Side-chain chemistry of an antibody Fv modelled against a TnsA endonuclease domain protein

The site on this target, a TnsA endonuclease N-terminal domain-containing protein from Pseudoalteromonas, is a largely helical surface where charged and amide side chains lie among leucines and a tyrosine. A binder has to cover the nonpolar patches while offering partners to the polar groups that it takes out of water. All complexes here are computer models, and the outcomes drawn from them are predictions, not measurements.

Target sequence: MCLVESSLEYDACFHFEYSPKIKSFEAQPLGFMYEFEGKSNRYTPDFLLTNTSNKQQLIEIKPKYKTESSDFIARFTQKRKTAREELGIDLVLVTDAQICIEPMLDNLKLLHQYAGYQALTELQLTILNLLARYKKLRVGELTQLIKVTVGDIFSSICRLLTLGKISSDLSSKLSLDSLVWCDE

Starting Fv: VH: EVQLVQSGAEVKKPGESLKISCKGSGYTFTDHPLGWVRQMPGKGLEWMGYIFLEFGSTRYSEKFKVQVTISADKSISTAYLQWSSLKASDTAMYYCARGTKWKYTPIDFDVWGQGTLVTVSS VL: DIVMTQTPLSLSVTPGQPASISCRSSQSLKNLQGKNDLHWYLQKPGQSPQLLIYEASNRFSGVPDRFSGSGSGTDFTLKISRVEAEDVGVYYCMQTRELPPTFGQGTKVEIK

The predicted pose of the binder on its target:
């Protein structure tokens, strides 16, 4: 579990953890000094992200309603300018508008229930064998190929998704209609 | 007893349409996928495609993908293989066959229909 | 597509004598669980195919114990310990490792 200071930061971690484009993320990275209204101020971003191309971004997490004041905008603009000019890193504002997207967030929280280190089961290997054969299958099609319960298939799919062994479109609610495939 | 019973032999001319049938009995029809296999005269066996009967989705061999349509009517436990325009090269025996549903050993074709002979000649 | 090659294509056997049929695949048929996705069928004269052996070596229900399968990876063998008159027909191997499933050319077994 990532150690975070608010529920919005906690929810953002699910997006970071399960995004295929993000290699790693770090909470409370080293901060920097910026100038605002004639004063030098210390600022610590909420996260540092490293993508799969090794490019980095600093992230500020804030509820959208707190980002609409002229004081916030002016101060954030100066923080972003300083990050770009002095560190060579872009500072990006992320709000509940990007974090609280359903069903994506619900799906990611569901997948997290299957996190942990465990060897693949025989059923999970069977599903991988079937995906090697068929390339893409709906979850419901597996119930016609394998003599096990729908519940066992669904939990195995969630586990394989969490492990990154298979892929699916998480912008739609995971269900028997979901297509799954193996990228390899 | 688990059975697949196919429609009778057909004699057709090039350009005609045709729909042959395969009726399953003795099991829950939608619990198993169903496939079609072609055997040209004096030749071996060729897989044409599958239908996943509960979902109605299909998979075709690239060779047959645009030549035939596989469908089903679940209410009468019947699958179909259909051509919109037959060619002389479609002359063959056509079998339907049921896919096996095993816990960890999904194998194809544990039960076969008796075959439907289709003859296409000018 | 995975090509399946059977040898011999034709076999004449004296009743009571053994017979052996080879099947070779263009790619390994071993799956992620270490099992071989290779099956054997018999098509008796005038009949539809029937399953004999699944996963290279397992006899299907009702198949006499004179039939046995062996092999792994790319090379597989079907053996009949004592050929009987009812064993006449064409034997096919089939792979289900990937789509499309593909069959060998067939081996016609006849009685001398």
């Amino acid at each position: 579990m990532c150690l975070v200071e608010s529920s919005l930061e906690y929810d953002a971690c699910f997006h970071f953890e399960y995004s295929p484009k993000i290699k790693s993320f770090e909470a409370q990275p080293l901060g920097f000094m910026y100038e605002f209204e004639g004063k030098s101020n210390r600022y610590t971003p909420d996260f540092l992200l490293t993508n799969t191309s090794n490019k980095q971004q600093l992230i500020e997490i804030k509820p959208k309603y707190k980002t609409e004041s002229s004081d916030f905008i002016a101060r954030f603009t100066q923080k972003r300018k300083t990050a770009r000019e002095e560190l060579g890193i872009d500072l990006v504002l992320v709000t509940d508008a990007q974090i609280c997207i359903e069903p994506m967030l619900d799906n990611l929280k569901l997948l997290h229930q299957y996190a942990g280190y465990q060897a693949l089961t025989e059923l999970q290997l069977t599903i991988l064998n079937l995906l090697a054969r068929y390339k893409k299958l709906r979850v419901g099609e597996l119930t016609q190929l394998i003599k096990v319960t729908v519940g066992d298939i669904f939990s195995s799919i969630c586990r394989l998704l969490t492990l990154g062994k298979i892929s699916s479109d998480l912008s739609s609610k995971l269900s028997l209609d979901s297509l799954v495939w193996c990228d390899e | 007893e688990v059975q697949l019973v196919q429609s009778g032999a057909e004699v057709k001319k090039p350009g005609e349409s045709l729909k042959i049938s395969c009726k399953g009995s003795g099991y829950t029809f939608t619990d198993h996928p169903l496939g079609w296999v072609r055997q040209m005269p004096g030749k071996g066996l060729e897989w044409m495609g599958y239908i996943f009967l509960e979902f109605g989705s299909t998979r075709y061999s690239e060779k047959f993908k645009v030549q035939v349509t596989i469908s089903a009517d679940k209410s009468i436990s019947t699958a179909y293989l259909q051509w919109s325009s037959l060619k002389a090269s479609d002359t063959a025996m056509y079998y339907c066959a049921r896919g096996t549903k095993w816990k960890y050993t999904p194998i194809d074709f544990d039960v076969w229909g008796q075959g439907t002979l289709v003859t296409v000649s000018s | 597509d995975i090509v399946m090659t059977q040898t011999p294509l034709s076999l004449s056997v004296t009743p009571g004598q053994p017979a052996s049929i080879s099947c070779r695949s263009s790619q390994s048929l071993k799956n992620l669980q270490g099992k071989n996705d290779l099956h054997w069928y018999l098509q008796k004269p005038g009949q539809s195919p029937q399953l004999l052996i699944y996963e290279a070596s397992n006899r299907f229900s009702g198949v006499p114990d004179r039939f046995s399968g062996s092999g792994s990876g790319t090379d597989f063998t079907l053996k009949i310990s004592r050929v009987e008159a009812e064993d006449v027909g064409v034997y096919y191997c089939m792979q289900t490792r990937e789509l499309p499933p593909t069959f060998g050319q067939g081996t016609k077994v006849e009685i001398k």

Binder residues carry H: or L: for the heavy or light chain, and target residues have no prefix. Numbering runs sequentially along each chain and follows no antibody scheme. At the start, CDR-H1 and CDR-H2 gather around Tyr134, Glu141 and Gln144, CDR-H3 spans the surface from Glu122 to Lys147, and the light chain meets the helix bearing Asn129 and Arg133. Each variant is built on and compared with the current lead, initially this design.

The first variant is H:Glu54Gln + H:Phe55Ile, in CDR-H2. The glutamate rests against Gln144 and hydrogen bonds to it through its backbone, while the phenylalanine covers Arg138, Gly140 and Glu141. The pair scores about level with the starting design and is not kept. Glutamine preserves the contacts of position 54, and isoleucine still reaches Arg138 and Glu141, suggesting that neither the charge nor the ring is essential.

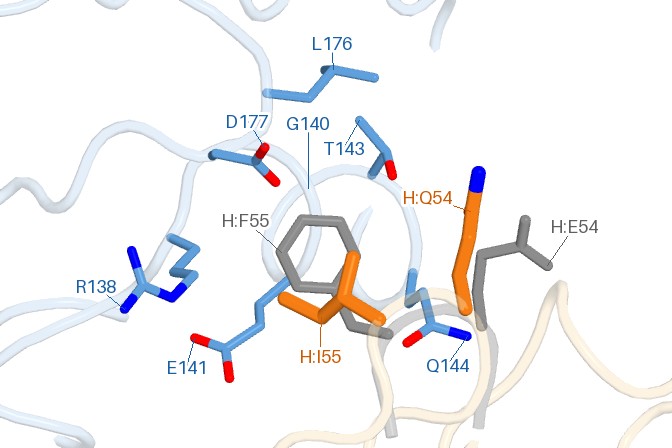
H:Glu54Gln + H:Phe55Ile near Arg138, Glu141 and Gln144, with old side chains in gray, new ones in orange and target residues in blue. Only one of the repeated predictions is pictured each time, with dashes for its possible hydrogen bonds; some don't hold up in repeat predictions, and the text doesn't count them.

H:Arg59Met replaces an arginine that forms a salt bridge with Glu141 and a hydrogen bond to the backbone of Lys136. This variant scores below the current lead. Methionine settles against Tyr134, but that nonpolar contact probably cannot repay the loss of both polar interactions.

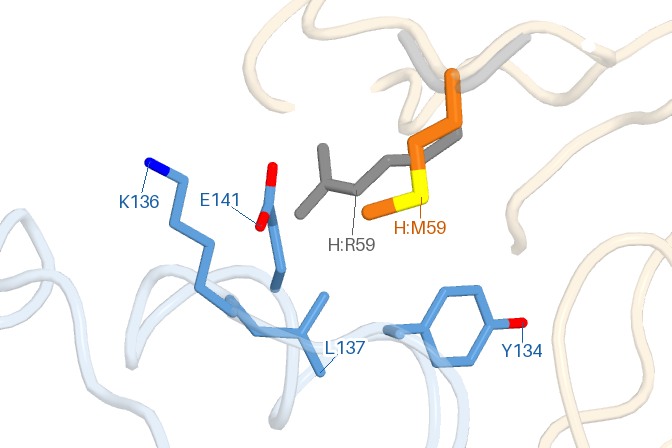
H:Arg59Met with Tyr134, Lys136 and Glu141.

In H:Phe55Leu + H:Lys103Arg, the ring over Arg138, Gly140 and Glu141 changes together with a CDR-H3 lysine that only grazes Ile146, Lys147 and Val148. The result is essentially a tie, and the current lead stays. Leucine covers the same residues as phenylalanine, and arginine leans on Val148 with no evident net benefit.

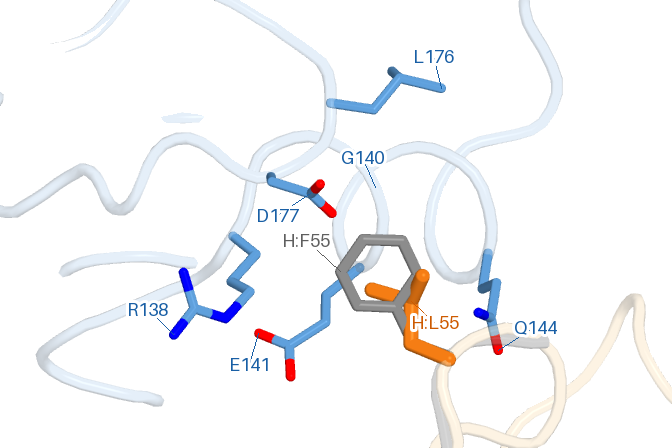
H:Phe55Leu beside Arg138, Gly140 and Glu141.

H:Lys101Pro alters a CDR-H3 residue that hydrogen bonds to the Thr143 backbone and lies along Gln144, Ile146 and Lys147. It scores above the starting design and becomes the current lead. Proline gives up that hydrogen bond and sits against Gln144, Leu145 and Ile146. Elsewhere, H:Pro106 reaches Leu145 and the H:His32 backbone bonds to Gln144, while L:Gln33 loses a hydrogen bond to Glu122. Proline restricts the backbone, so it may hold the loop in a shape that covers Leu145 better.

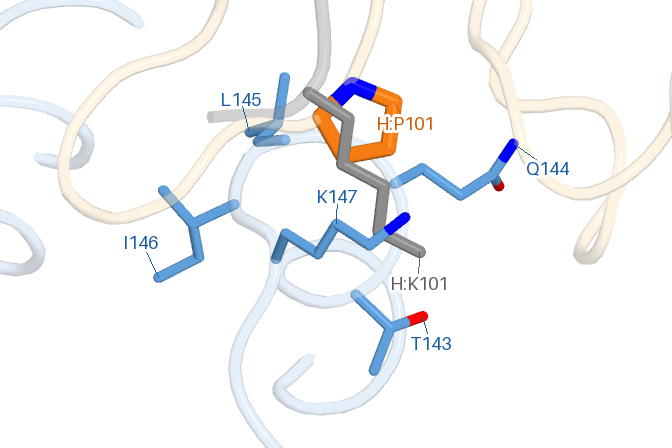
H:Lys101Pro along the target segment from Thr143 to Lys147.

In CDR-L3, L:Thr96Tyr changes a residue whose backbone hydrogen bonds to Arg133. The variant is on a par with the current lead and is set aside. The bond survives, as a main-chain interaction can, and the ring's added contact with Arg133 seems to matter little.

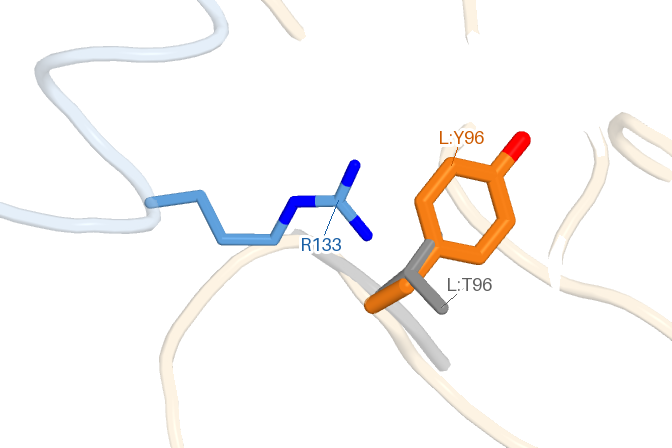
L:Thr96Tyr next to Arg133.

H:Pro101Tyr puts an aromatic side chain where proline meets Gln144, Leu145 and Ile146. It scores below the current lead. Tyrosine contacts Ile146 and Lys147 and bonds to the Lys147 backbone, and L:Lys35 gains a salt bridge with Glu122. However, the main-chain bond between H:Trp102 and Lys147 disappears, as do the contacts of H:Pro106 with Leu145 and H:His32 with Gln144. The larger residue plausibly shifts the loop out of register.

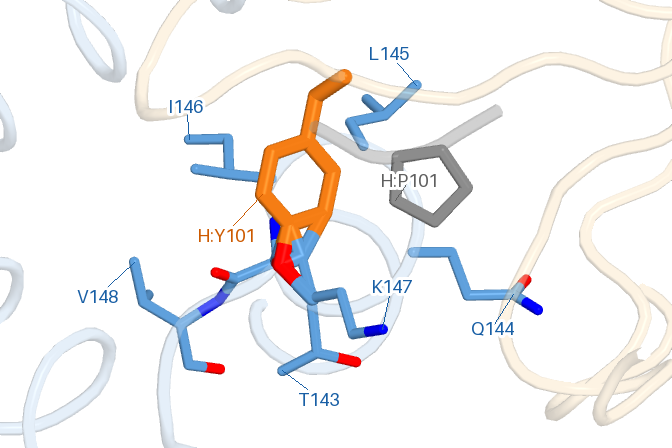
H:Pro101Tyr with Gln144, Leu145, Ile146 and Lys147.

H:Phe55Lys introduces a positive charge in place of the ring, which in the current lead lies over Gly140 and Glu141. The score falls below that of the current lead. Lysine forms a salt bridge with Asp177 and L:Gln33 regains its bond to Glu122, but H:His32, H:Phe52 and H:Leu53 all lose contacts with Gln144. Reaching for Asp177 may draw CDR-H2 away from that glutamine.

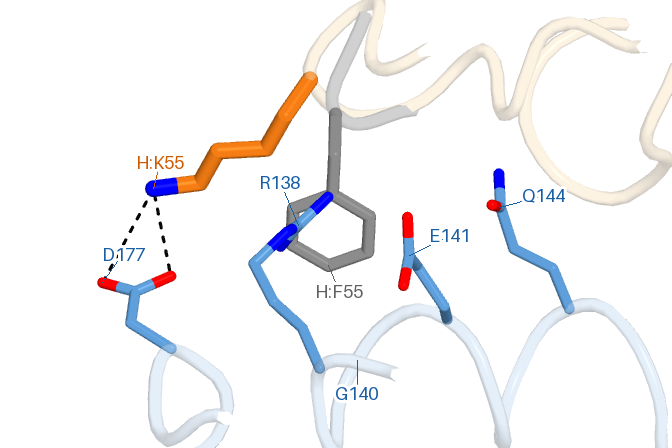
H:Phe55Lys among Arg138, Glu141, Gln144 and Asp177.

H:Asp108Thr exchanges the CDR-H3 aspartate that pairs with Arg133 for a small neutral residue. This variant scores far below the current lead, and the model no longer places the binder on the target with any certainty. New contacts therefore cannot be assigned, but the salt bridge is likely an anchor for the whole interface.

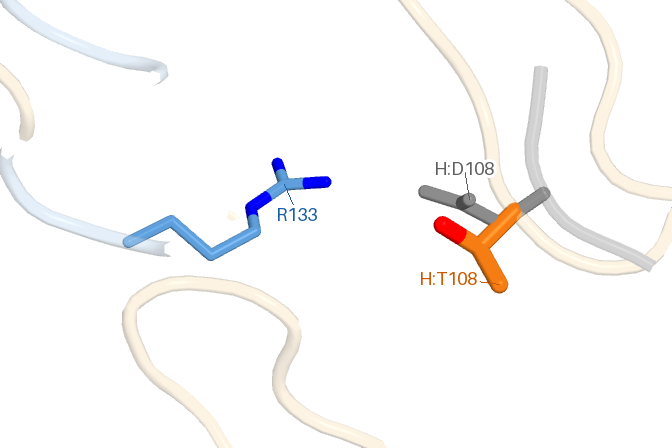
H:Asp108Thr and Arg133.

With H:Pro101Val, another small nonpolar residue takes the place of the proline against Gln144, Leu145 and Ile146. Valine scores below proline. It touches Leu145 and Ile146, but the bond between H:Trp102 and Lys147 is lost again, along with the contacts of H:His32 and H:Phe52 with Gln144. Since lysine, tyrosine and valine all trail proline, its backbone constraint is a likelier explanation than nonpolar character alone.

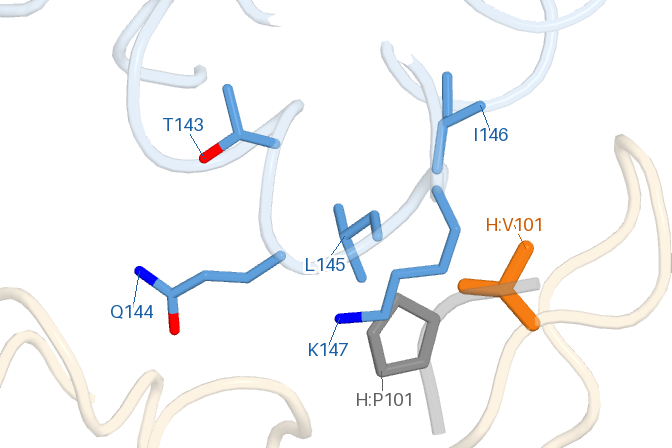
H:Pro101Val beside Gln144, Leu145 and Ile146.

H:Phe55Tyr adds a hydroxyl to the ring over Gly140 and Glu141. The score is about unchanged, so phenylalanine stays. Tyrosine keeps those contacts, touches Arg138 and hydrogen bonds to the Leu176 backbone. Such a bond may do little more than replace one to water.

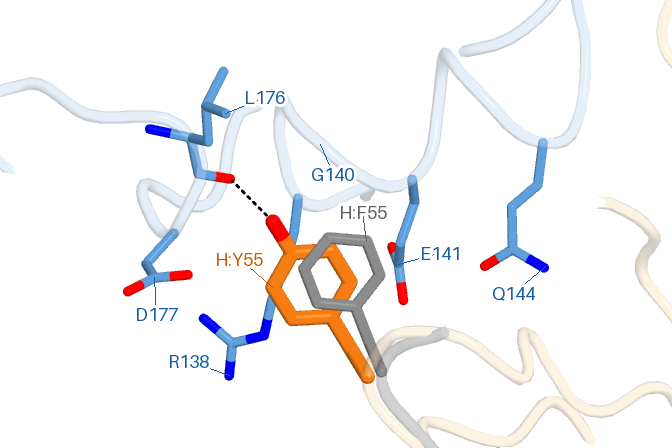
H:Phe55Tyr with Arg138, Gly140, Glu141 and Leu176.

H:Asp31Lys reverses the charge of a CDR-H1 residue in only glancing contact with Thr143 and Gln144. It scores alongside the current lead and is not adopted. Lysine remains just as peripheral, which probably explains the tolerance. The H:His32 backbone bond to Gln144 is lost at no apparent cost, so that bond alone is unlikely to explain the earlier results.

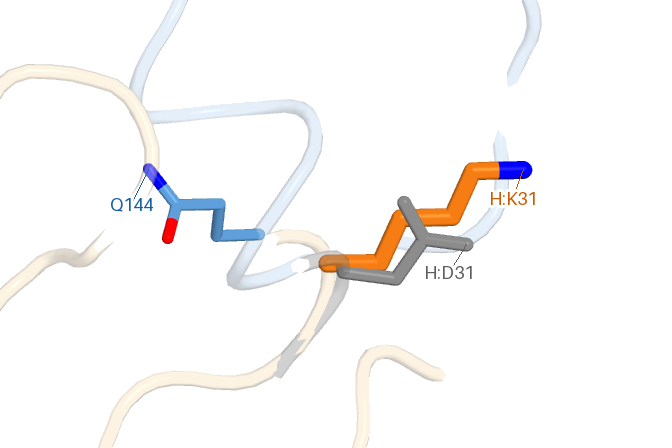
H:Asp31Lys near Gln144.

H:Ser57Met replaces a CDR-H2 serine that hydrogen bonds to Glu141. The variant lands far below the current lead. Methionine lies against Leu137 and Glu141, while H:Phe52 loses contact with Glu141, and H:His32 and H:Pro33 with Gln144. New links from H:Asp31 to Lys147 and H:Tyr50 to Arg133 do not compensate. The longer side chain probably both deprives the carboxylate of a donor and crowds its neighbours.

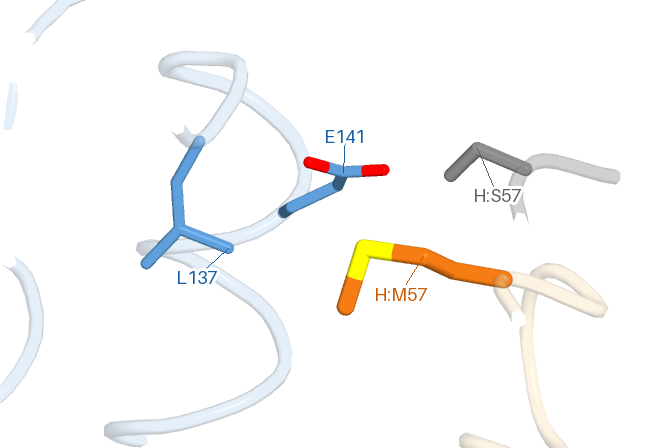
H:Ser57Met beside Leu137 and Glu141.

H:Tyr104Lys changes a CDR-H3 tyrosine that rests on Glu122, Leu123 and Val148 and bonds through its backbone to Thr126. It scores far below the current lead. Lysine finds no lasting partner, even with Glu122 nearby. H:Trp102 gains contacts with Thr126 and Leu145, and L:Leu99 a main-chain bond with Arg133, but H:His32, H:Pro33 and H:Phe52 lose their hold on Gln144. The broad ring appears to seat the loop in a way that a flexible charged chain cannot.

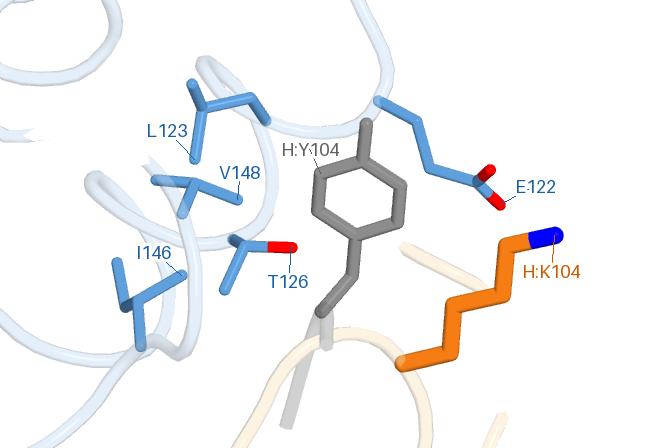
H:Tyr104Lys with Glu122, Leu123, Thr126 and Val148.

H:Glu54Gln, now on its own, neutralizes the residue that lies against Gln144 and bonds to it through the backbone. It roughly matches the current lead and is not carried forward. Both contacts persist and a hydrogen bond to Thr143 appears, consistent with a position where acid and amide serve equally well.

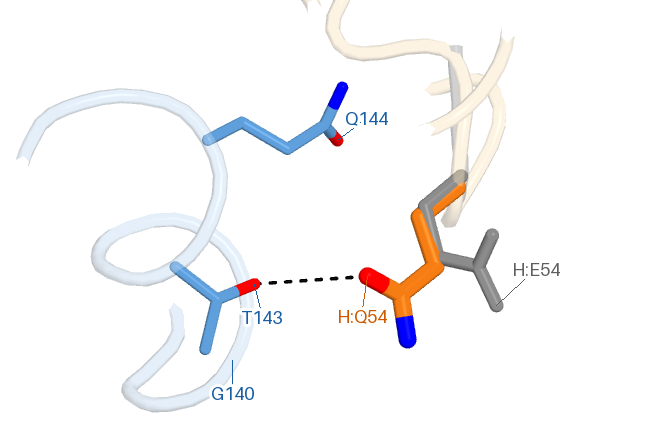
H:Glu54Gln near Gly140, Thr143 and Gln144.

H:Phe55Met + H:Gly99Val replaces the ring over Gly140 and Glu141 together with a CDR-H3 glycine that has no consistent contact with the target. The pair scores above the current lead and takes its place. Methionine extends across Arg138, Gly140, Glu141 and Asp177, and valine just brushes Leu145. L:Gln33 recovers its bond to Glu122 and L:Leu99 gains a main-chain bond with Arg133, while the H:His32 bond to Gln144 goes. Methionine may fit the surface more closely, or valine may stiffen CDR-H3, but neither mutation is tested alone.

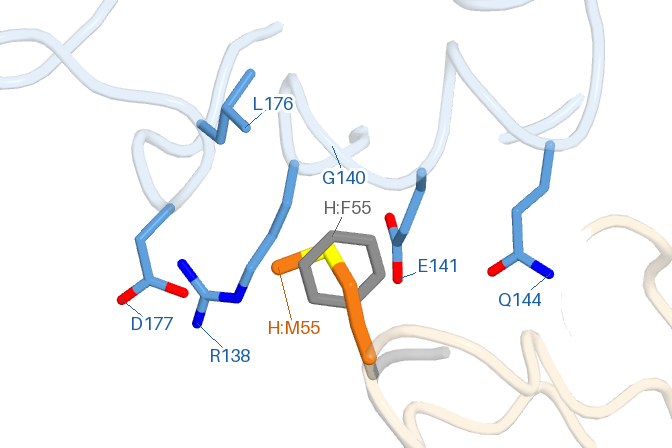
H:Phe55Met among Arg138, Gly140, Glu141 and Asp177.

H:Thr30Tyr + H:Met55Glu changes a threonine whose backbone bonds to Gln144 and the methionine covering Arg138, Gly140, Glu141 and Asp177. No clear difference emerges, and the current lead stands. Tyrosine only skims Gln144, whereas glutamate touches Glu141 and hydrogen bonds to its backbone and to Gln144. Gains and losses may cancel, but in this pairing position 55 accepts an acid.

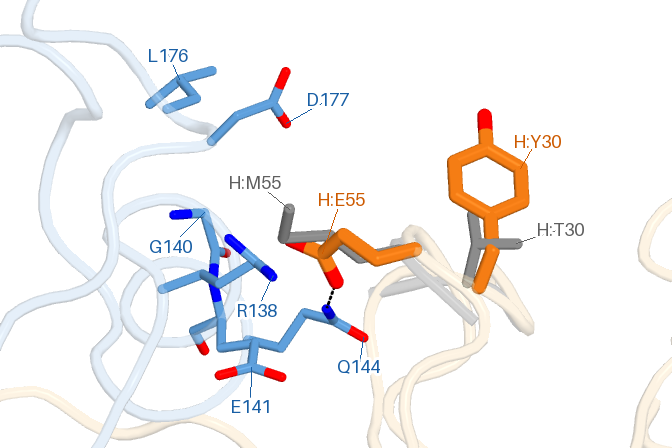
H:Thr30Tyr + H:Met55Glu with Arg138, Glu141 and Gln144.

H:Leu53Thr places a hydroxyl on a CDR-H2 residue that engages Gln144 through a backbone hydrogen bond. It scores above the current lead and is kept. Threonine retains that bond and adds one from its side chain to the same glutamine. A short polar group on an already positioned backbone probably gains this interaction with little loss of freedom.

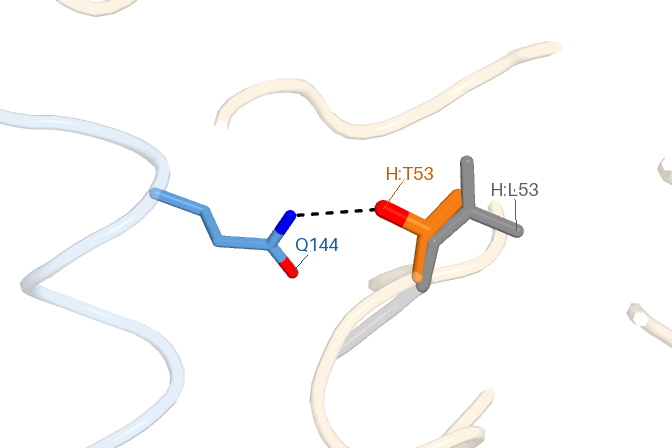
H:Leu53Thr next to Gln144.

The best design overall carries H:Leu53Thr + H:Phe55Met + H:Gly99Val + H:Lys101Pro. It scores far above the starting design, and its interface is predicted with confidence.

Final Fv: VH: EVQLVQSGAEVKKPGESLKISCKGSGYTFTDHPLGWVRQMPGKGLEWMGYIFTEMGSTRYSEKFKVQVTISADKSISTAYLQWSSLKASDTAMYYCARVTPWKYTPIDFDVWGQGTLVTVSS VL: DIVMTQTPLSLSVTPGQPASISCRSSQSLKNLQGKNDLHWYLQKPGQSPQLLIYEASNRFSGVPDRFSGSGSGTDFTLKISRVEAEDVGVYYCMQTRELPPTFGQGTKVEIK

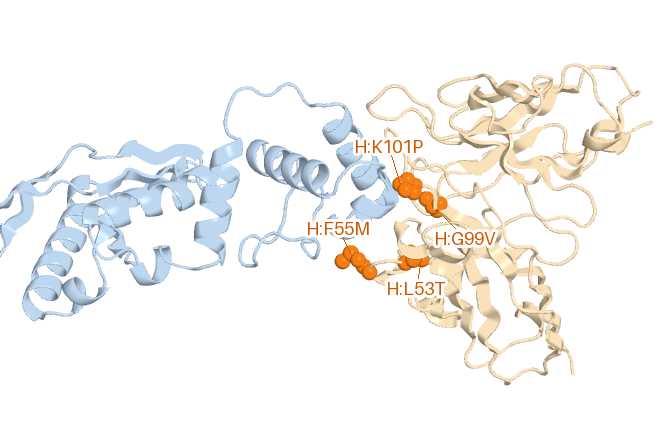
The whole final complex, with the target in pale blue, the binder in pale orange and the side chains that differ from the start as orange spheres.

The predictions favor a binder that gives Arg133 and Glu141 complementary partners: an aspartate at H:108 for the former, and a small hydrogen-bond donor at H:57 and an arginine at H:59 for the latter. In CDR-H3 they favor the tyrosine ring at H:104 near Glu122 and proline at H:101 against Leu145, with the main-chain bond from H:Trp102 to Lys147 intact. Gln144 is best surrounded by CDR-H1 and CDR-H2, including a threonine hydroxyl at H:53. H:Phe52 and the CDR-L1 residues around Asn129 also line the interface, although no variant tests them.

Position H:55 is more permissive, accepting aromatic and aliphatic side chains and, in one pairing, glutamate; methionine there is favored in combination with valine at H:99. The substitutions tried at H:31, H:54 and L:96 make little difference. The changes to avoid are lysine at H:55 or H:104, methionine in place of either polar partner of Glu141, loss of the acid at H:108, and replacement of the proline at H:101. In these models, a new salt bridge or hydrogen bond does not make up for unsettling the contacts that seat the loops.